Reviewing a minibinder against a LAGLIDADG homing endonuclease domain

The target was a bacterial LAGLIDADG homing endonuclease domain, from a family of enzymes that cut DNA at specific sites. No binding was measured at any point: the structures and the outcomes described here all come from a structure prediction model, so they are predictions, not observations.

Target sequence: MSKNASGAGNQQGRPDESLGYYIAGFVDGEGSFHVAIQRNPSTKLGWQVIPELHISQHERNKHVLELIRNTLGCGYLKPNDRHKPNDNTWVFVVRSRKDLMEKVIPFFERYPLRTTKRHDFEKFATIVRKLHKKEHLTPAGLKAILQIAGSMNNNGAYRRIDIETILSHLEPSETVRRTP

The binder was a 94-residue helical minibinder.

Starting design: DEDAKYKYNEDAIELIEDILSFVFKKNGGYMEKMDKLLIKHQKKLVKIVEKNKNKKLSRLDYLKFAYKIVKKYAKKKGLSDSFLKSSFFSIANE

Predicted complex (target, then binder):
Amino acid sequence: MSKNASGAGNQQGRPDESLGYYIAGFVDGEGSFHVAIQRNPSTKLGWQVIPELHISQHERNKHVLELIRNTLGCGYLKPNDRHKPNDNTWVFVVRSRKDLMEKVIPFFERYPLRTTKRHDFEKFATIVRKLHKKEHLTPAGLKAILQIAGSMNNNGAYRRIDIETILSHLEPSETVRRTP
Amino acid sequence: DEDAKYKYNEDAIELIEDILSFVFKKNGGYMEKMDKLLIKHQKKLVKIVEKNKNKKLSRLDYLKFAYKIVKKYAKKKGLSDSFLKSSFFSIANE
Repeated sequence: MSKNASGAGNQQGRPDESLGYYIAGFVDGEGSFHVAIQRNPSTKLGWQVIPELHISQHERNKHVLELIRNTLGCGYLKPNDRHKPNDNTWVFVVRSRKDLMEKVIPFFERYPLRTTKRHDFEKFATIVRKLHKKEHLTPAGLKAILQIAGSMNNNGAYRRIDIETILSHLEPSETVRRTP
Repeated sequence: DEDAKYKYNEDAIELIEDILSFVFKKNGGYMEKMDKLLIKHQKKLVKIVEKNKNKKLSRLDYLKFAYKIVKKYAKKKGLSDSFLKSSFFSIANE
């Protein structure tokens, strides 16, 4: 066991492997793979799809969010709600598409989630990959992305309204659409 | 390709977001500040692109617009010129 470490220059050591599985378990409990859908008239089809990883903790445990950030090598911390001064919850966020593609997705492919949240991760990763390939620039591609997002447990409430809105519009916004 | 401008715009928005995210990683930033800054910078990008709508804008032109917009804020927040230039070239060479 200990003797095969000589060929493991590219492998994370046992402390690194332990930390990887710890973080995966932590995300099973405290993490969320969000796909936000926002109206944005500057986009071709008028809608912007924003996948984000969120991990929440009370500020007394903020150091765990910092550990996760340092281990992934990406993301930032923010307070949960600026309108609630007694809300001592902090959120670790990764929203950079480059960081999601290069850091988050490979991490959870190597250290898989064990709860049903694994299915949300797989759908999230599929959406991120489709966005990376610019598939959202066609109506069919955007529809496929929105259908995947609507099937996620964390985004169920968005699916019907957003799909109907997009299908009813073929242009970015009413003001911009009247120009062509 | 008429759809090329939307791909270029997405790359430009990605550059802005990457640089702003790095600023907020450094400072432990506030999510509402990140969203507000992103919206503000995206609006500036729209204005510059509209000002140049009579030109055939390349991908590099979009990236240069985005870089100019976000660079001023990022330098105020302590990111070096060399880091920002490296981030620009990383995205430009994709």

In its computed pose, the first two helices did most of the work. Much of the target surface beneath them was basic, and helix 1 met it with acids: the binder's Glu10 paired with the target's Arg97, Asp11 with Lys134, and Glu17 with Arg95. Near the start of that helix, Asp3 paired with Lys44 and Tyr6 packed against Thr43, Lys44 and Leu137. Farther along, Phe24 and Met34 lay on Tyr76, while Asp35 on helix 2 also paired with Arg95. Each variant below was compared with the best design so far, called the template.

The first variant carried one swap, I13M on helix 1, and was superior to the starting design by the score. It became the template. Neither Ile13 nor Met13 held a steady contact with the target, so the contacts do not explain the gain. Nearby, Glu10 now paired with the target's Lys134, and Gln42 packed on Ser42, while Tyr6 lost its contact with Leu137.

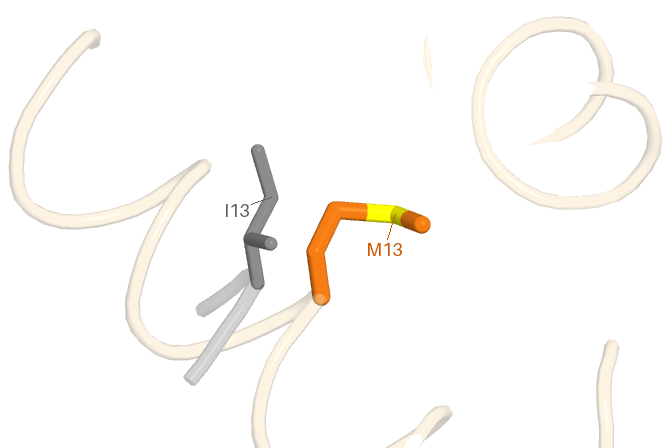
Close-up of I13M, with the old side chain gray and the new one orange; no target residue is close enough to be drawn, though any shown in a close-up is blue. Only one of the repeated predictions is pictured each time, with dashes for its possible hydrogen bonds; the text goes by what most predictions agree on, which may be fewer bonds.

The next variant combined E10D, Y30T and E50D, and was predicted to destabilize the complex strongly. The template was kept. Its Glu10 paired with Lys134 and hydrogen-bonded to His136, and its Tyr30, in the loop between the helices, packed on Lys78 and Pro79; Glu50 had no steady contact. The model gave no trustworthy placement for the variant, so its new contacts are unknown. Losing the Tyr30 ring may have hurt, but the three swaps cannot be separated.

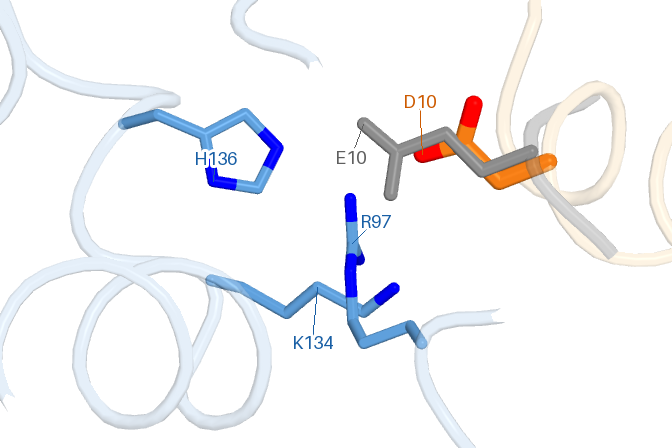
Close-up of E10D laid onto the earlier design's pose, with the target's Arg97, Lys134 and His136.

E10Y, F24K and M31W came together in the following variant, whose predicted effect was strongly negative; the template did not change. Glu10 had been the acid facing Lys134 and His136, Phe24 had packed on Tyr76 and Leu77, and Met31 had rested on Tyr76. Again the binding pose could not be predicted with confidence. A plausible inference is that removing the negative charge beside Lys134 was costly, though any of the swaps could have contributed.

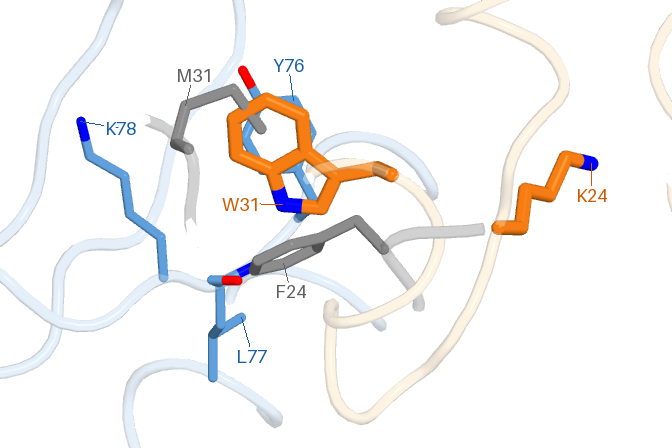
Close-up of F24K and M31W laid onto the earlier design's pose, with the target's Tyr76, Leu77 and Lys78.

Another variant joined E10W on helix 1 to E32T, K33D and D35E on helix 2. It was expected to be a far weaker binder, and the template stood. Glu32 and Lys33 had made only marginal contacts around Lys78 and Arg82. Asp35 had paired with Arg95 while sitting close to Glu52, a like charge. No reliable pose emerged for the variant. Tryptophan cannot replace the charge Glu10 offered to Lys134, which may be part of the loss, but the helix 2 swaps were not tested apart.

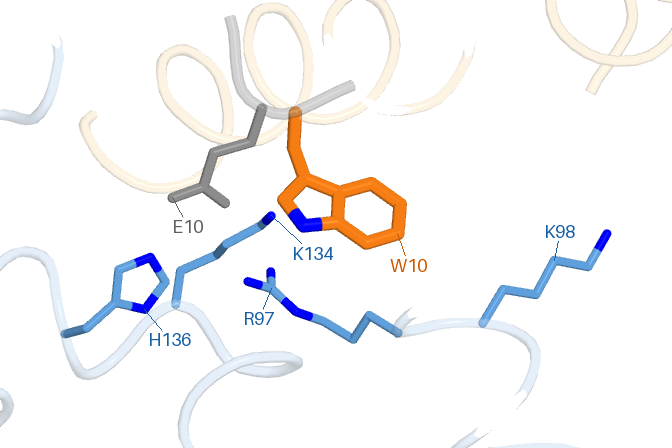
Close-up of E10W laid onto the earlier design's pose, with the target's Arg97, Lys98, Lys134 and His136.

D3W was then made alone, near the start of helix 1, and was much inferior to the template by the score, so it was not carried forward. Asp3 had formed a salt bridge with the target's Lys44. Tryptophan is large, aromatic and uncharged, so that pairing was no longer possible. Whether its loss caused the drop is uncertain, because the model could not place the variant with confidence.

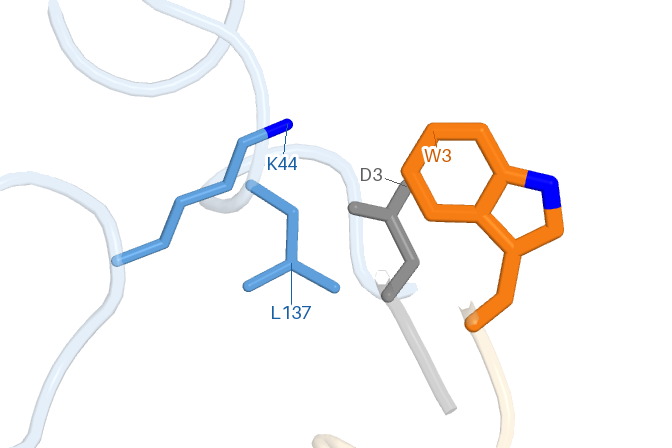
Close-up of D3W laid onto the earlier design's pose, with the target's Lys44 and Leu137.

In the variant with E14Y, E17W and E94N, three acids were replaced at once, and the predicted effect was again strongly negative. The template remained. Glu17 had paired with Arg95, Glu94 at the tail of the binder had paired with Lys98, and Glu14 had lain at the edge of Arg97. With no dependable pose to inspect, the likeliest reading is that too much negative charge was taken away from a basic surface; which acid mattered most is not known.

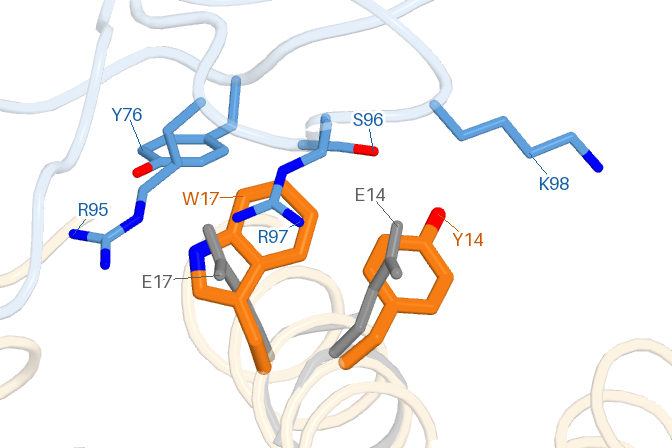
Close-up of E17W and E14Y laid onto the earlier design's pose, with the target's Tyr76, Arg95, Ser96, Arg97 and Lys98.

D3W returned in a variant that also carried M31Y, L38Q and E94S. This one was predicted to stabilize the complex by a large margin, and it became the template. Trp3 now packed on Leu137 and Thr138 of the target, and the binder shifted in its pose. Glu10 packed on Lys134 and Leu137 but gave up its salt bridge with Lys134, and the tail lost its pairing with Lys98. Tyr31 and Gln38 made only slight contacts. The new aromatic packing at position 3 may have helped, yet D3W had failed alone, so the gain belongs to the combination.

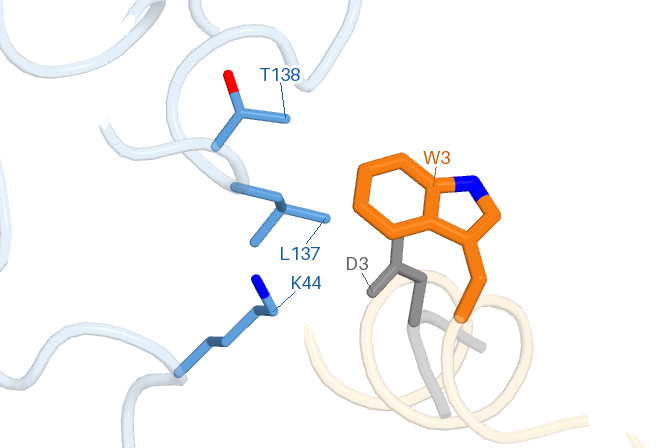
Close-up of D3W, with the target's Lys44, Leu137 and Thr138.

Next came E10D, Y30S, M34L and D35Q together, a variant expected to reduce affinity, though less drastically than the failures before it. The template was retained. Asp10 kept the hydrogen bond to His136 and paired with both Arg97 and Lys134, so local charge pairing did not account for the loss. Gln35 exchanged the salt bridge with Arg95 for contact with Gln38 of the target. Ser30, however, held nothing steadily, where Tyr30 had packed on Pro79 and Trp90 and its backbone had hydrogen-bonded to Arg82. The missing ring is a reasonable suspect, but the pose had shifted as well.

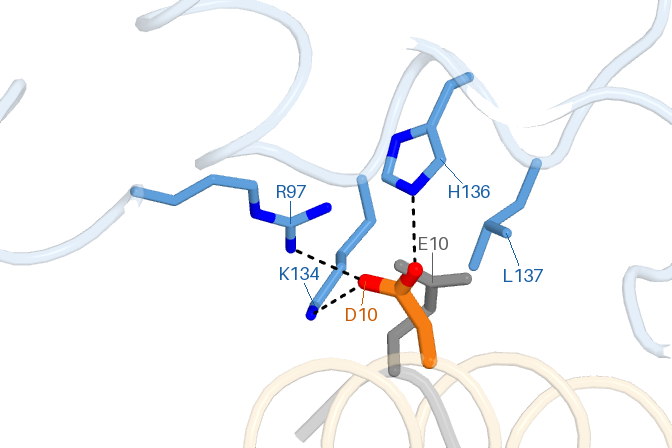
Close-up of E10D, with the target's Arg97, Lys134, His136 and Leu137.

K7E, M13A, E17S and D35A were tried as a set, and the result was far inferior by the score, leaving the template in place. Lys7 had packed on Lys134, Met13 on Thr43, and both Glu17 and Asp35 had paired with Arg95. The variant's pose was too uncertain to read. Removing both acids that faced Arg95 probably left that arginine poorly matched, though the other two swaps may also have done harm.

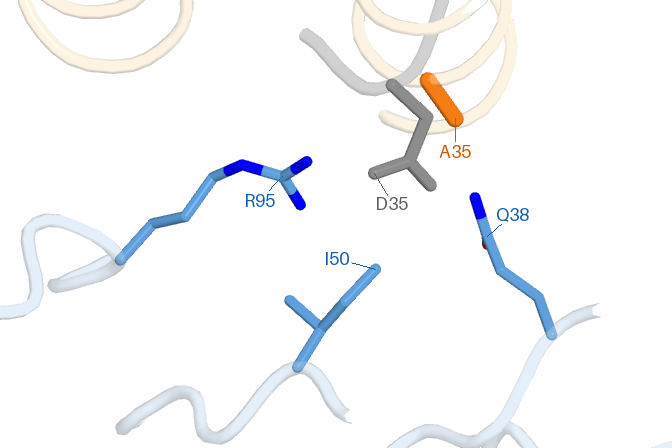
Close-up of D35A, with the target's Gln38, Ile50 and Arg95.

I39L, a single swap on helix 2, was predicted to destabilize the complex strongly, and the template was unchanged. Ile39 had only grazed Gln38 and Asn40 of the target. Leucine is equally greasy and has the same number of atoms, differing only in where its side chain branches. Such modest contacts do not explain so large a drop, and the model offered no firm pose that might.

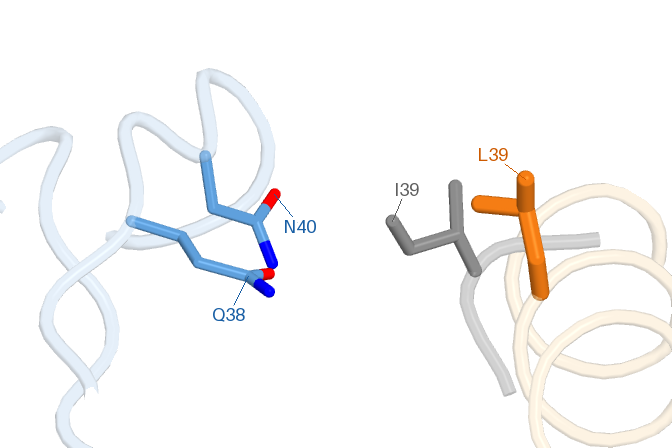
Close-up of I39L, with the target's Gln38 and Asn40.

Q42H, also made alone on helix 2, was expected to be a much weaker binder than the template, which was kept. Gln42 had packed on the target's Ser42. Histidine exchanges a flexible amide for a ring, but no confident arrangement was found for it, and the one contact known beforehand says little about why the change was so costly.

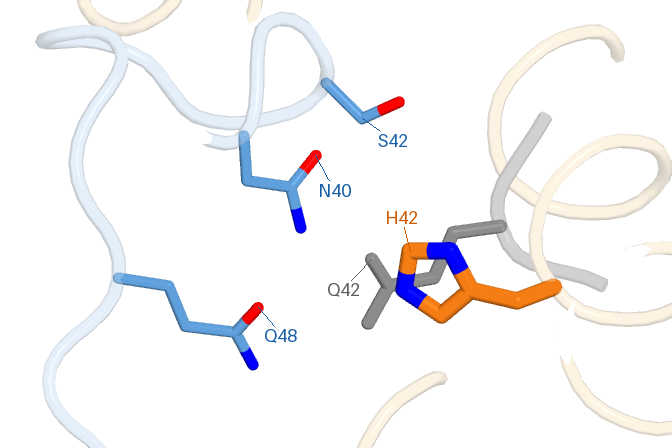
Close-up of Q42H laid onto the earlier design's pose, with the target's Asn40, Ser42 and Gln48.

With E14Q as its only swap, the next variant was expected to reduce affinity greatly, and the template stayed. By this stage Glu14 both packed on Arg97 and formed a salt bridge with it. Glutamine is nearly the same size but has no charge, so the lost attraction to Arg97 is the likely reason, even though the variant itself could not be placed reliably.

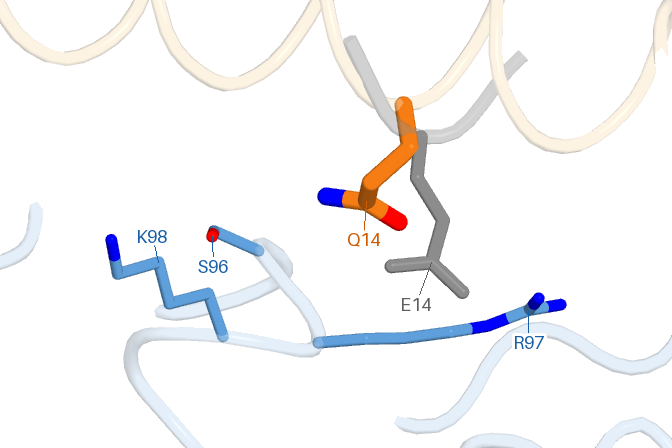
Close-up of E14Q, with the target's Ser96, Arg97 and Lys98.

S21W was tested by itself on helix 1, and its predicted effect was strongly negative; the template was not replaced. Ser21 had sat lightly against Tyr76, Arg95 and Ser96. Tryptophan is far larger than serine, and it may have been too bulky for that close spot, although no trusted pose was available to confirm a clash.

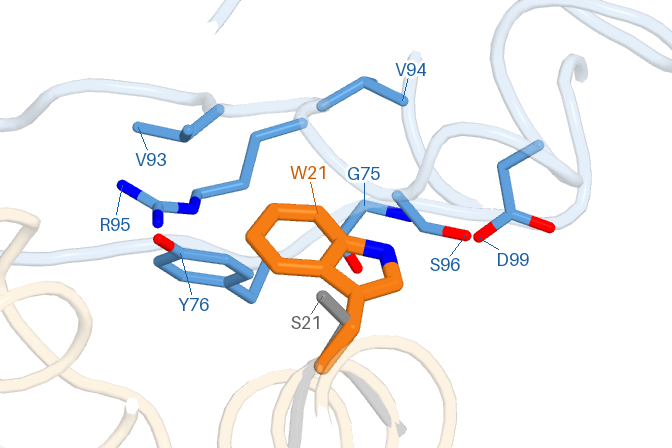
Close-up of S21W laid onto the earlier design's pose, with the target's Gly75, Tyr76, Val93, Val94, Arg95, Ser96 and Asp99.

The same position changed again in S21I, joined by D35N and I91H, and this variant was superior by the score. It became the template. Ile21 packed on Tyr76 and Arg95, an intermediate size that seemed to suit the spot. Asn35 gave up the charge that had sat near Glu52, and hydrogen-bonded to both Gln38 and Arg95. His91 merely brushed Lys98, as Ile91 had. Some contacts made by Met13 and Lys25 were lost, and the three swaps were not separated.

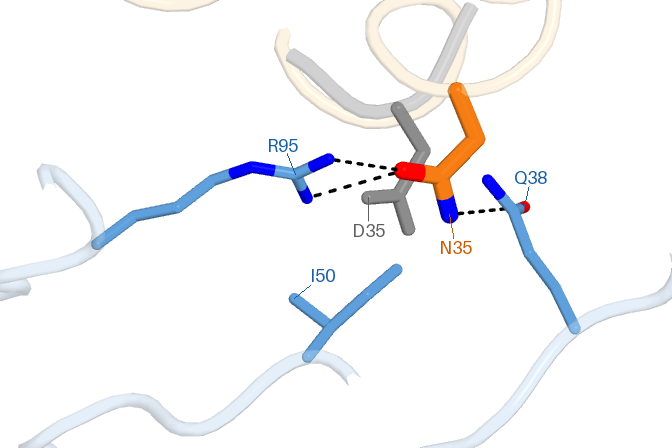
Close-up of D35N, with the target's Gln38, Ile50 and Arg95.

Y6F, E10S, E17R and N35Q made up the last variant, which was predicted to destabilize the complex strongly, so the template survived. Tyr6 had packed on Lys44 and Leu137, Glu10 had hydrogen-bonded to His136, Glu17 had paired with Arg95, and Asn35 had reached Gln38 and Arg95. E17R set a positive charge where an acid had met an arginine, so repulsion is a likely contributor. Without a credible pose, the share of each swap stays open.

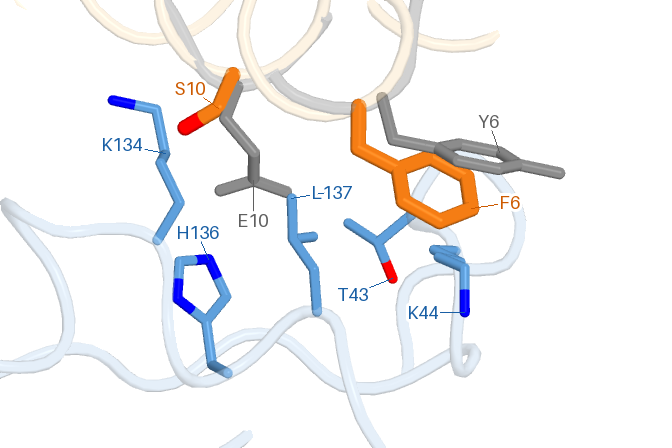
Close-up of Y6F and E10S laid onto the earlier design's pose, with the target's Thr43, Lys44, Lys134, His136 and Leu137.

The best design overall was therefore the variant with S21I, D35N and I91H, built on the earlier gains. It was predicted to be a far stronger binder than the starting design.

Final design: DEWAKYKYNEDAMELIEDILIFVFKKNGGYYEKMNKLQIKHQKKLVKIVEKNKNKKLSRLDYLKFAYKIVKKYAKKKGLSDSFLKSSFFSHANS

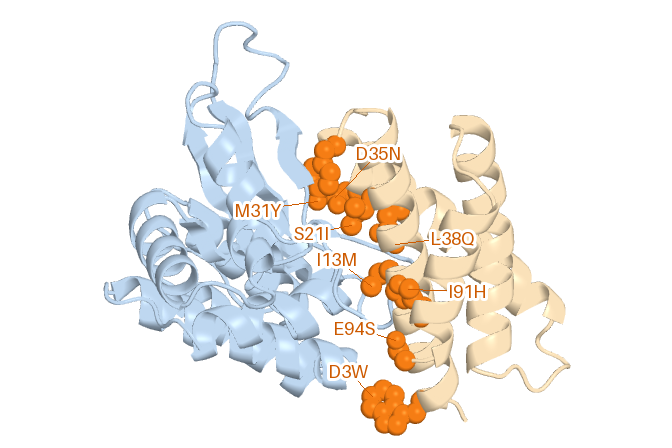
The whole final complex, with the target pale blue, the binder pale orange and the side chains that differ from the start shown as orange spheres.

Taken together, the predictions favor a binder that meets this target's basic surface with acids along helix 1. Glu14 has the clearest support, since removing its charge alone was costly. Glu10, Asp11 and Glu17 faced Lys134, His136 and Arg95 in the final model; every replacement tried at 10 or 17 did worse, but always alongside other swaps. At position 3, a large aromatic can pack on Lys44, Leu137 and Thr138, but only with suitable partners elsewhere. Position 21 favors a medium greasy side chain over a bulky tryptophan.

On helix 2, Tyr31 hydrogen-bonded to Glu52 and Tyr76 in the final model, and a short polar Asn35 bridged Gln38 and Arg95; both arrived in combinations, so their individual worth is unproven. Ile39 and Gln42 are best left alone, as even mild single swaps there were predicted to be costly. Tyr30 is worth keeping too, with less certainty. Above all, avoid stripping acids from the face near Arg95 and Arg97, or placing positive charge there.